Side-chain changes in a minibinder against a Bradyrhizobium acetyltransferase

A leucine set in a β-strand, between another leucine and a lysine, marks the site considered here on a putative acetyltransferase from Bradyrhizobium. Nearby, a helix presents two arginines and a glutamine.

Target sequence: MVEIVPITAAHIESFHRTLDCVARERRYLSFVQAPPLDKTRAFILNNIHEGYPQFVALSAGEVVGWCDVTPKSGPIDARIGVLGMGLLPQFRHQGLGRRLMDAALEAARVAGFSRVELNVYRGNTNAIRLYQRAGFLLKAVQPREAGDDGFDRTLLVMALALDASR

Starting 70-residue minibinder: MKVLLSLDGVKLLYDSDTDKFIAEKDGKKEVPVIKNDDGTVTFEFVGYRIIMEKFEDDKDFWLLVDIEKL

The predicted pose of the binder on its target:
């Protein structure tokens, strides 16, 4: 049984391991390994302090996925959030991504974000479908050179408006 | 009608009652599409060539298959 809960300090080391695993796949995240644990801890604790949405999926007490919404960089646009999410491979394609995202988006609406953006590689067709079904609209296409592995890293920027009626 | 994407301030909509794609910015214009043998559609939209497939479980839904800048 998988539970979706807000992240706490007790989850940070498990989250870091899962983040590192997903990053090293070189398919879903812009970085190729997790940041150092101390930086990851500081990031998580600051987001808890600020009240930004951060949810994890737990299986047997271990983080197997996450979804967060944090302010887009730039002080004037603090009401625009950026969504980041990931799942361990064996937990994909089971509806967990939608459950995580729905929790994070509802919390983002409560936290006062007016809009959520995300970046997704065009090669991640299942993720794109998930985002489209949730109401995200393609906003920009940023070409990227293909890597040696043939994976399409053309970057799609998608956005979702969070008005009060949602 | 459902909004499928929004590029450069232009919305792409699909009307399942008429089976038409519509570009909307300051007015509405039909987007001509090529219906491919595999059930996908191809069209040009705001400087991009776009391919979409219909989602069988939702008549109002089209999934992005491919997009290239022209």
């Amino acid at each position: 049984m998988v539970e979706i809960v807000p992240i706490t300090a007790a989850h940070i080391e498990s989250f870091h391991r899962t983040l590192d695993c997903v990053a090293r796949e070189r398919r879903y995240l812009s970085f190729v390994q997790a940041p150092p644990l101390d930086k990851t801890r500081a990031f998580i604790l600051n987001n808890i302090h600020e009240g930004y949405p951060q949810f994890v999926a737990l299986s047997a007490g271990e983080v197997v996925g996450w979804c967060d919404v944090t302010p887009k960089s730039g002080p004037i646009d603090a009401r625009i959030g950026v969504l980041g999410m990931g799942l361990l491979p064996q937990f994909r394609h089971q509806g967990l991504g939608r459950r995580l995202m729905d929790a994070a988006l509802e919390a983002a609406r409560v936290a006062g974000f007016s809009r959520v953006e995300l970046n997704v590689y065009r090669g991640n067709t299942n993720a794109i479908r998930l985002y489209q079904r949730a109401g995200f609209l393609l906003k920009a296409v940023q070409p990227r050179e293909a890597g040696d592995d043939g994976f399409d890293r053309t970057l799609l920027v998608m956005a979702l408006a969070l008005d009060a009626s949602r | 009608m459902k909004v499928l994407l929004s590029l450069d301030g232009v919305k792409l909509l699909y009307d399942s009652d008429t089976d038409k794609f519509i570009a909307e910015k300051d007015g509405k214009k039909e987007v001509p599409v090529i219906k491919n043998d595999d059930g996908t559609v191809t069209f040009e939209f705001v400087g991009y060539r776009i391919i979409m497939e219909k989602f069988e479980d939702d008549k109002d839904f089209w999934l992005l298959v491919d997009i290239e800048k022209l």

All structures and binding outcomes below come from computation, and none has been measured. Each mutant is made from the best design so far, called the template, and compared with it. Mutations always refer to the binder. The starting design cannot be placed reliably on the target, so its contacts are unknown.

Mutant 1. Glu68→Val replaces an acidic residue in the binder's eighth strand with a small hydrophobic one. The predicted effect is inconsequential, and the starting design remains the template. The binding mode is still unresolved, so removing this charge appears insufficient to settle it.

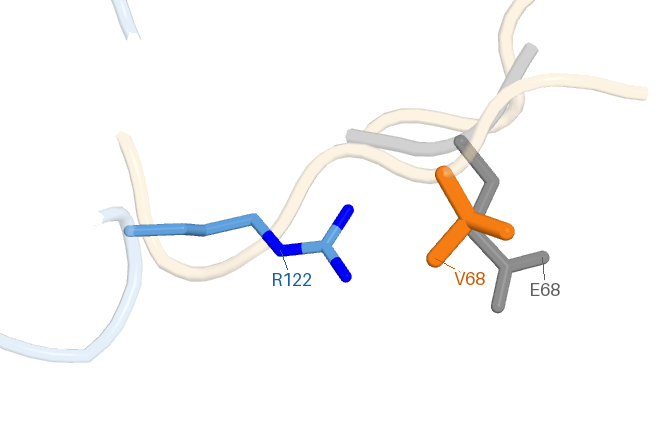
Glu68→Val near target Arg122, with the old side chain in gray, the new one in orange and the target in blue. The close-ups each come from a single predicted structure, whose polar contacts are dashed; the text counts only contacts that most of the models share.

Mutant 2. Leu7→Ala trims a side chain in the first strand to a methyl group. Compared with the template, this binder shows a loss of predicted affinity, and leucine stays. No contacts can be assigned, but the loss of nonpolar surface is a plausible cause.

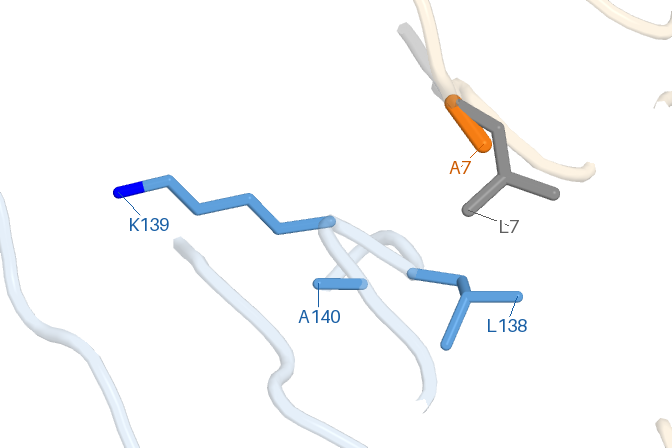
Leu7→Ala with target Leu138, Lys139 and Ala140.

Mutant 3. Leu5→Ile, also in the first strand, moves the side chain's branch closer to the backbone. Binding is expected to stay about level with the template, which is kept. The two isomers share size and hydrophobicity, which may explain the tolerance.

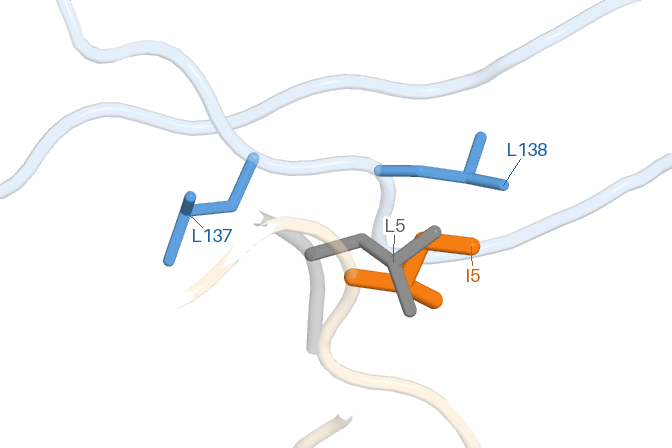
Leu5→Ile with target Leu137 and Leu138.

Mutant 4. Leu5→Phe puts an aromatic ring at the same position. The model reports impaired binding, and the mutation is dropped. A larger, flatter side chain may fit less well, although there is no dependable complex in which to check.

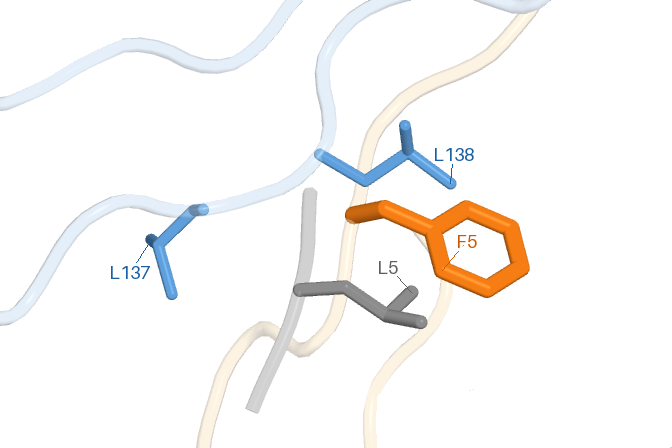
Leu5→Phe with target Leu137 and Leu138.

Mutant 5. Leu5→Trp/Ile67→Glu combines a still larger ring with a new charge in the eighth strand. The complex is predicted to be less stable, and neither mutation is kept. Either excess bulk at position 5 or lost hydrophobicity at position 67 could be responsible.

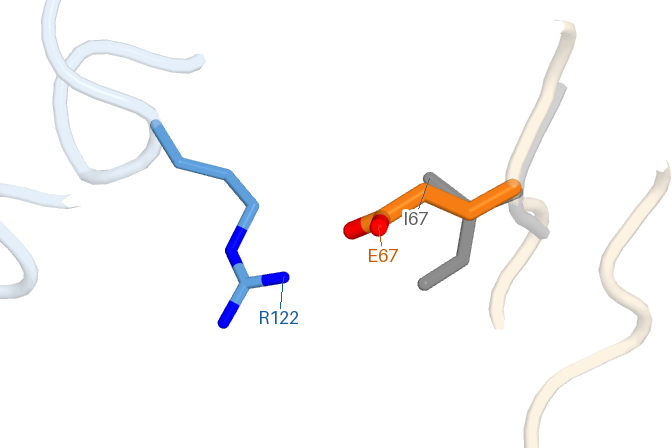
Ile67→Glu near target Arg122, with the old binder superimposed on the new pose.

Mutant 6. Val3→Ile adds one carbon to a β-branched residue in the first strand. The computed verdict is neutral, so the template stands. The extra carbon seems to be accommodated without giving the binder a definite position.

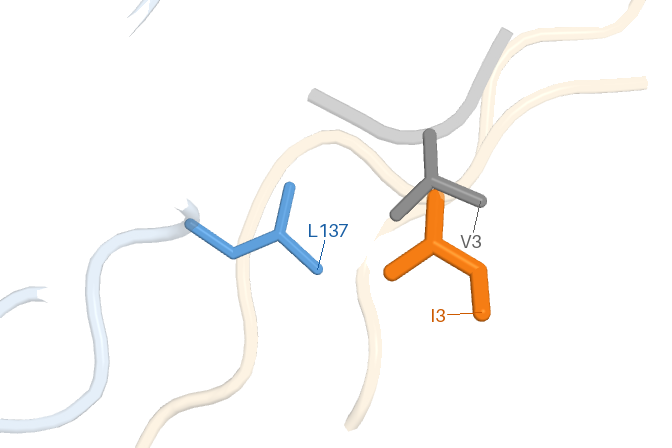
Val3→Ile beside target Leu137.

Mutant 7. Tyr48→Met exchanges a phenol ring in the seventh strand for a flexible thioether. Relative to the template, modelled affinity falls, and tyrosine is retained. The rigid ring may supply packing that methionine cannot, but the mutant's contacts are unknown.

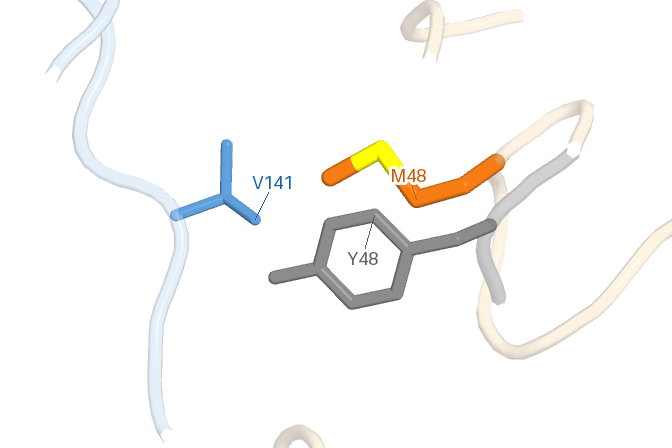
Tyr48→Met beside target Val141.

Mutant 8. Val3→Met introduces a longer, unbranched side chain into the first strand. Binding is expected to remain much the same, leaving the template unchanged. Taken with the isoleucine result, this suggests that position 3 accepts several nonpolar shapes.

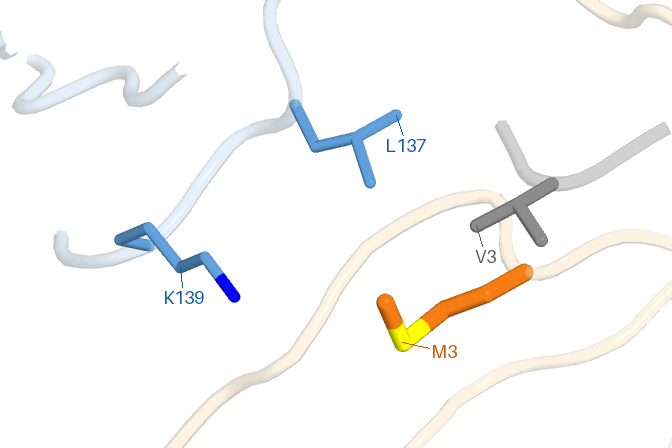
Val3→Met with target Leu137 and Lys139.

Mutant 9. Ser6→Glu replaces a small hydroxyl side chain in the first strand with a longer, acidic one. The model returns improved binding, and this mutant becomes the template. The binder now takes a well-defined position, with Glu6 forming a backbone-to-backbone hydrogen bond to target Leu138, as paired β-strands do. Glu6 also rests against target Lys139 and forms a salt bridge with it. A negative charge probably suits this basic region and may help the strands align.

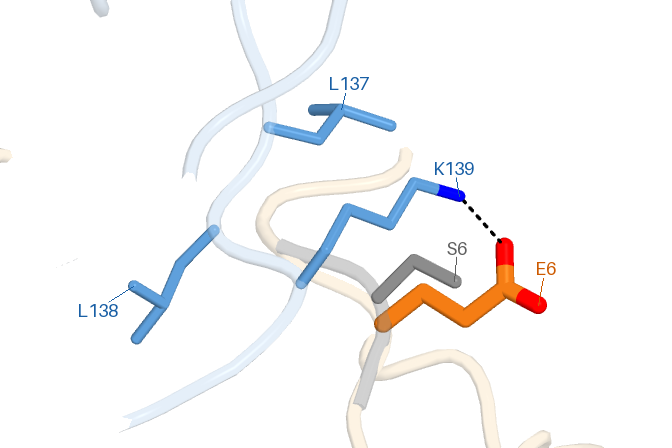
Ser6→Glu with target Leu137, Leu138 and Lys139.

Mutant 10. Leu7→Ile/Glu53→Asp alters two interface residues. Leu7 lies against target Leu138, Lys139 and Ala140, while Glu53, in the seventh strand, forms a salt bridge with target Arg129. Following these mutations, the modelled complex is less stable, and the template is kept. The binder's placement becomes uncertain again. Isoleucine may pack differently, or aspartate may be too short to reach the arginine; the effects cannot be separated.

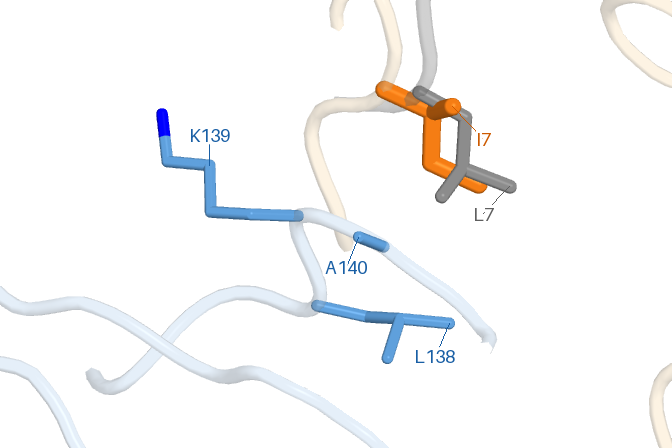
Leu7→Ile with target Leu138, Lys139 and Ala140.

Mutant 11. Trp62→Ser/Ile67→Gln makes two residues of the eighth strand polar. Trp62 only grazes target Gln132, whereas Ile67 contacts target Val141 and makes a backbone hydrogen bond to target Arg122. The pair is predicted to be strongly detrimental and is discarded. No reliable binding mode remains. Removing two large hydrophobic groups may disturb the binder's own fold as well as the interface.

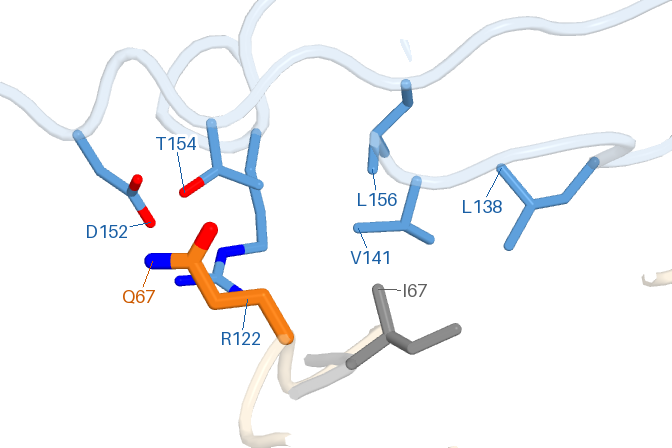
Ile67→Gln, superimposed on the earlier design's pose, among target residues including Arg122, Leu138, Val141 and Leu156.

Mutant 12. Leu7→Ser/Leu63→Phe changes the leucine that covers target residues 138 to 140 and another, in the eighth strand, that meets Arg129 and Gln132 on the target helix. Against the template, the mutant shows a large loss of predicted affinity, so both leucines stay. Its contacts are unresolved. Serine probably gives up nonpolar packing, as suggested for alanine, and phenylalanine may also crowd the helix.

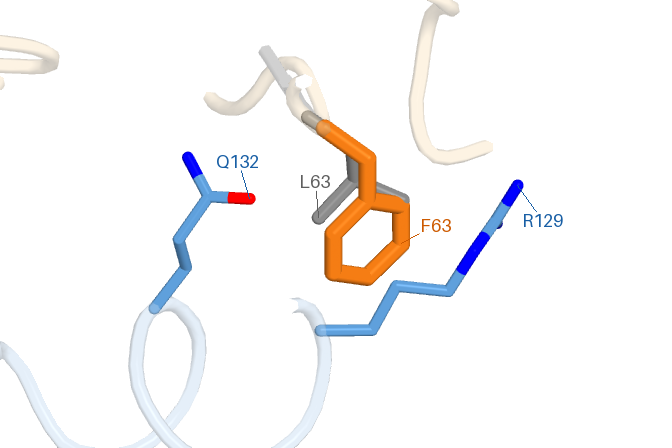
Leu63→Phe with target Arg129 and Gln132.

Mutant 13. Leu5→Phe/Glu6→Gln enlarges a residue that touches target Leu138 and neutralizes the partner of target Lys139. Binding is expected to decrease sharply, and the template stands. The mutant has no clear position on the target. Phenylalanine was already unfavorable alone in the starting design, so the lost charge may contribute but cannot be given the whole effect.

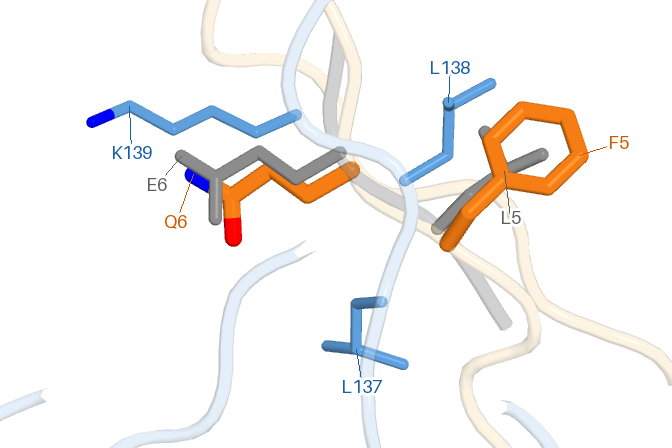
Leu5→Phe/Glu6→Gln with target Leu137, Leu138 and Lys139.

Mutant 14. Leu63→Arg places a positive charge where leucine lies against target Arg129 and Gln132. The computation indicates impaired binding, and the mutation is set aside. The binder again lacks a dependable placement. Repulsion from Arg129 is plausible, as is a poor fit for a side chain larger than leucine.

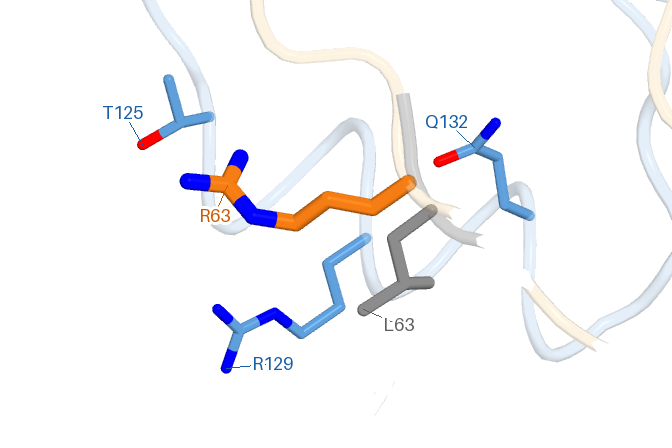
Leu63→Arg with target Thr125, Arg129 and Gln132.

Mutant 15. Phe61→Leu substitutes a smaller, aliphatic side chain for a loop residue in contact with target Gln132. After this mutation, the complex is predicted to be far more stable, and the mutant becomes the template, carrying Glu6 with it. Leu61 now rests against target Arg133 instead. Arginine has a nonpolar stem beneath its charged tip, and leucine may settle along that stem more readily than a rigid ring can.

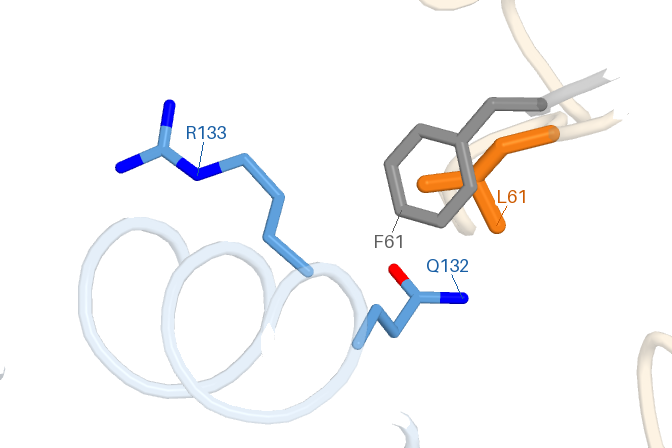
Phe61→Leu with target Gln132 and Arg133.

Mutant 16. Glu6→Asp/Phe55→Tyr shortens the acid paired with target Lys139 and adds a hydroxyl to a loop residue lying against target Arg133. The computed verdict is beneficial, and both mutations enter the template. Asp6 keeps the backbone bond to target Leu138 and now touches target Leu137, but gives up the packing and salt bridge with Lys139. Tyr55 stays against Arg133. Elsewhere, binder Asp8 gains a backbone-to-backbone hydrogen bond with Lys139, while binder Leu7 and Ile67 lose their packing against target Lys139 and Val141, respectively. Longer strand pairing may outweigh these losses, though neither mutation can be credited alone.

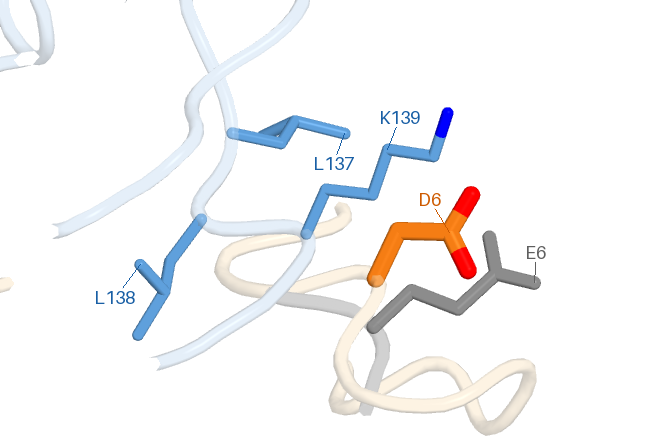
Glu6→Asp with target Leu137, Leu138 and Lys139.

Mutant 17. Leu61→Gln/Val65→Tyr puts an amide in place of the leucine on target Arg133 and enlarges an eighth-strand residue that has no consistent target contact. Compared with the template, predicted affinity drops, and neither mutation is adopted. Gln61 leaves Arg133 and only brushes target Gln132, while Tyr65 scarcely reaches target Arg129. Lost leucine packing is a likely cause, but the tyrosine may share responsibility.

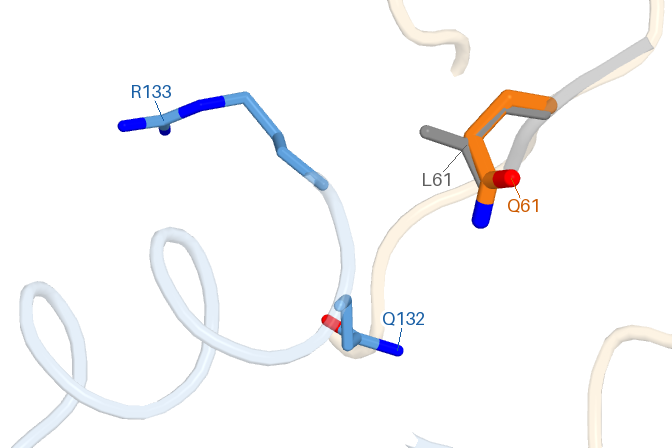
Leu61→Gln with target Gln132 and Arg133.

The best design overall is mutant 16, which differs from the start by Ser6→Asp/Phe55→Tyr/Phe61→Leu. It is predicted to bind far better than the starting design, and its interface is modelled with confidence.

Final sequence: MKVLLDLDGVKLLYDSDTDKFIAEKDGKKEVPVIKNDDGTVTFEFVGYRIIMEKYEDDKDLWLLVDIEKL

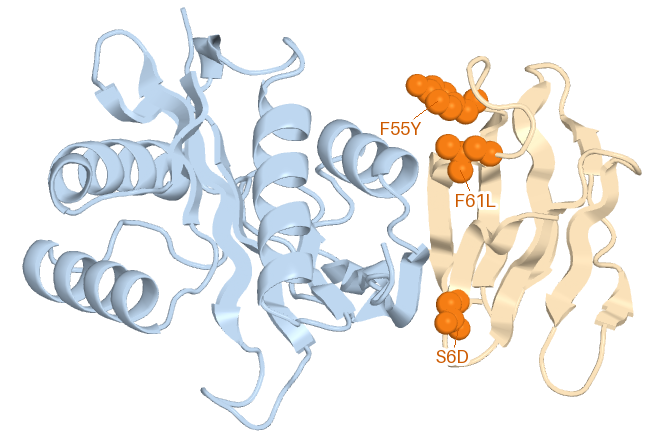
The whole final complex, with the target in pale blue, the binder in pale orange and the side chains that differ from the start as orange spheres.

The predictions favor a binder that pairs with the target's strand while covering the neighboring helix. Along the strand, binder residues 6 and 8 make backbone hydrogen bonds to target Leu138 and Lys139. An acidic residue is favored at position 6, although a salt bridge from it is not required. Nonpolar side chains flank this pairing: binder Val3 meets target Leu137, binder Leu5 and Leu7 meet target Leu138, and Leu7 also covers target Ala140. Binder Tyr48 contacts target Val141, and Ile67 makes a backbone bond to target Arg122.

On the helix, the favored arrangement sets binder Tyr55 and Leu61 against target Arg133, with leucine at position 61 giving the clearest large gain from a single mutation. Binder Leu63 lies across target Arg129 and Gln132, supported by a salt bridge from Glu53 to the arginine and a backbone bond from Leu64 to the glutamine.

The predictions disfavor aromatic rings at position 5, small side chains at 7, methionine at 48 and arginine at 63. Polar replacements at 61, 62 and 67 and a shorter acid at 53 also warrant caution, although the evidence against them comes only from double mutants.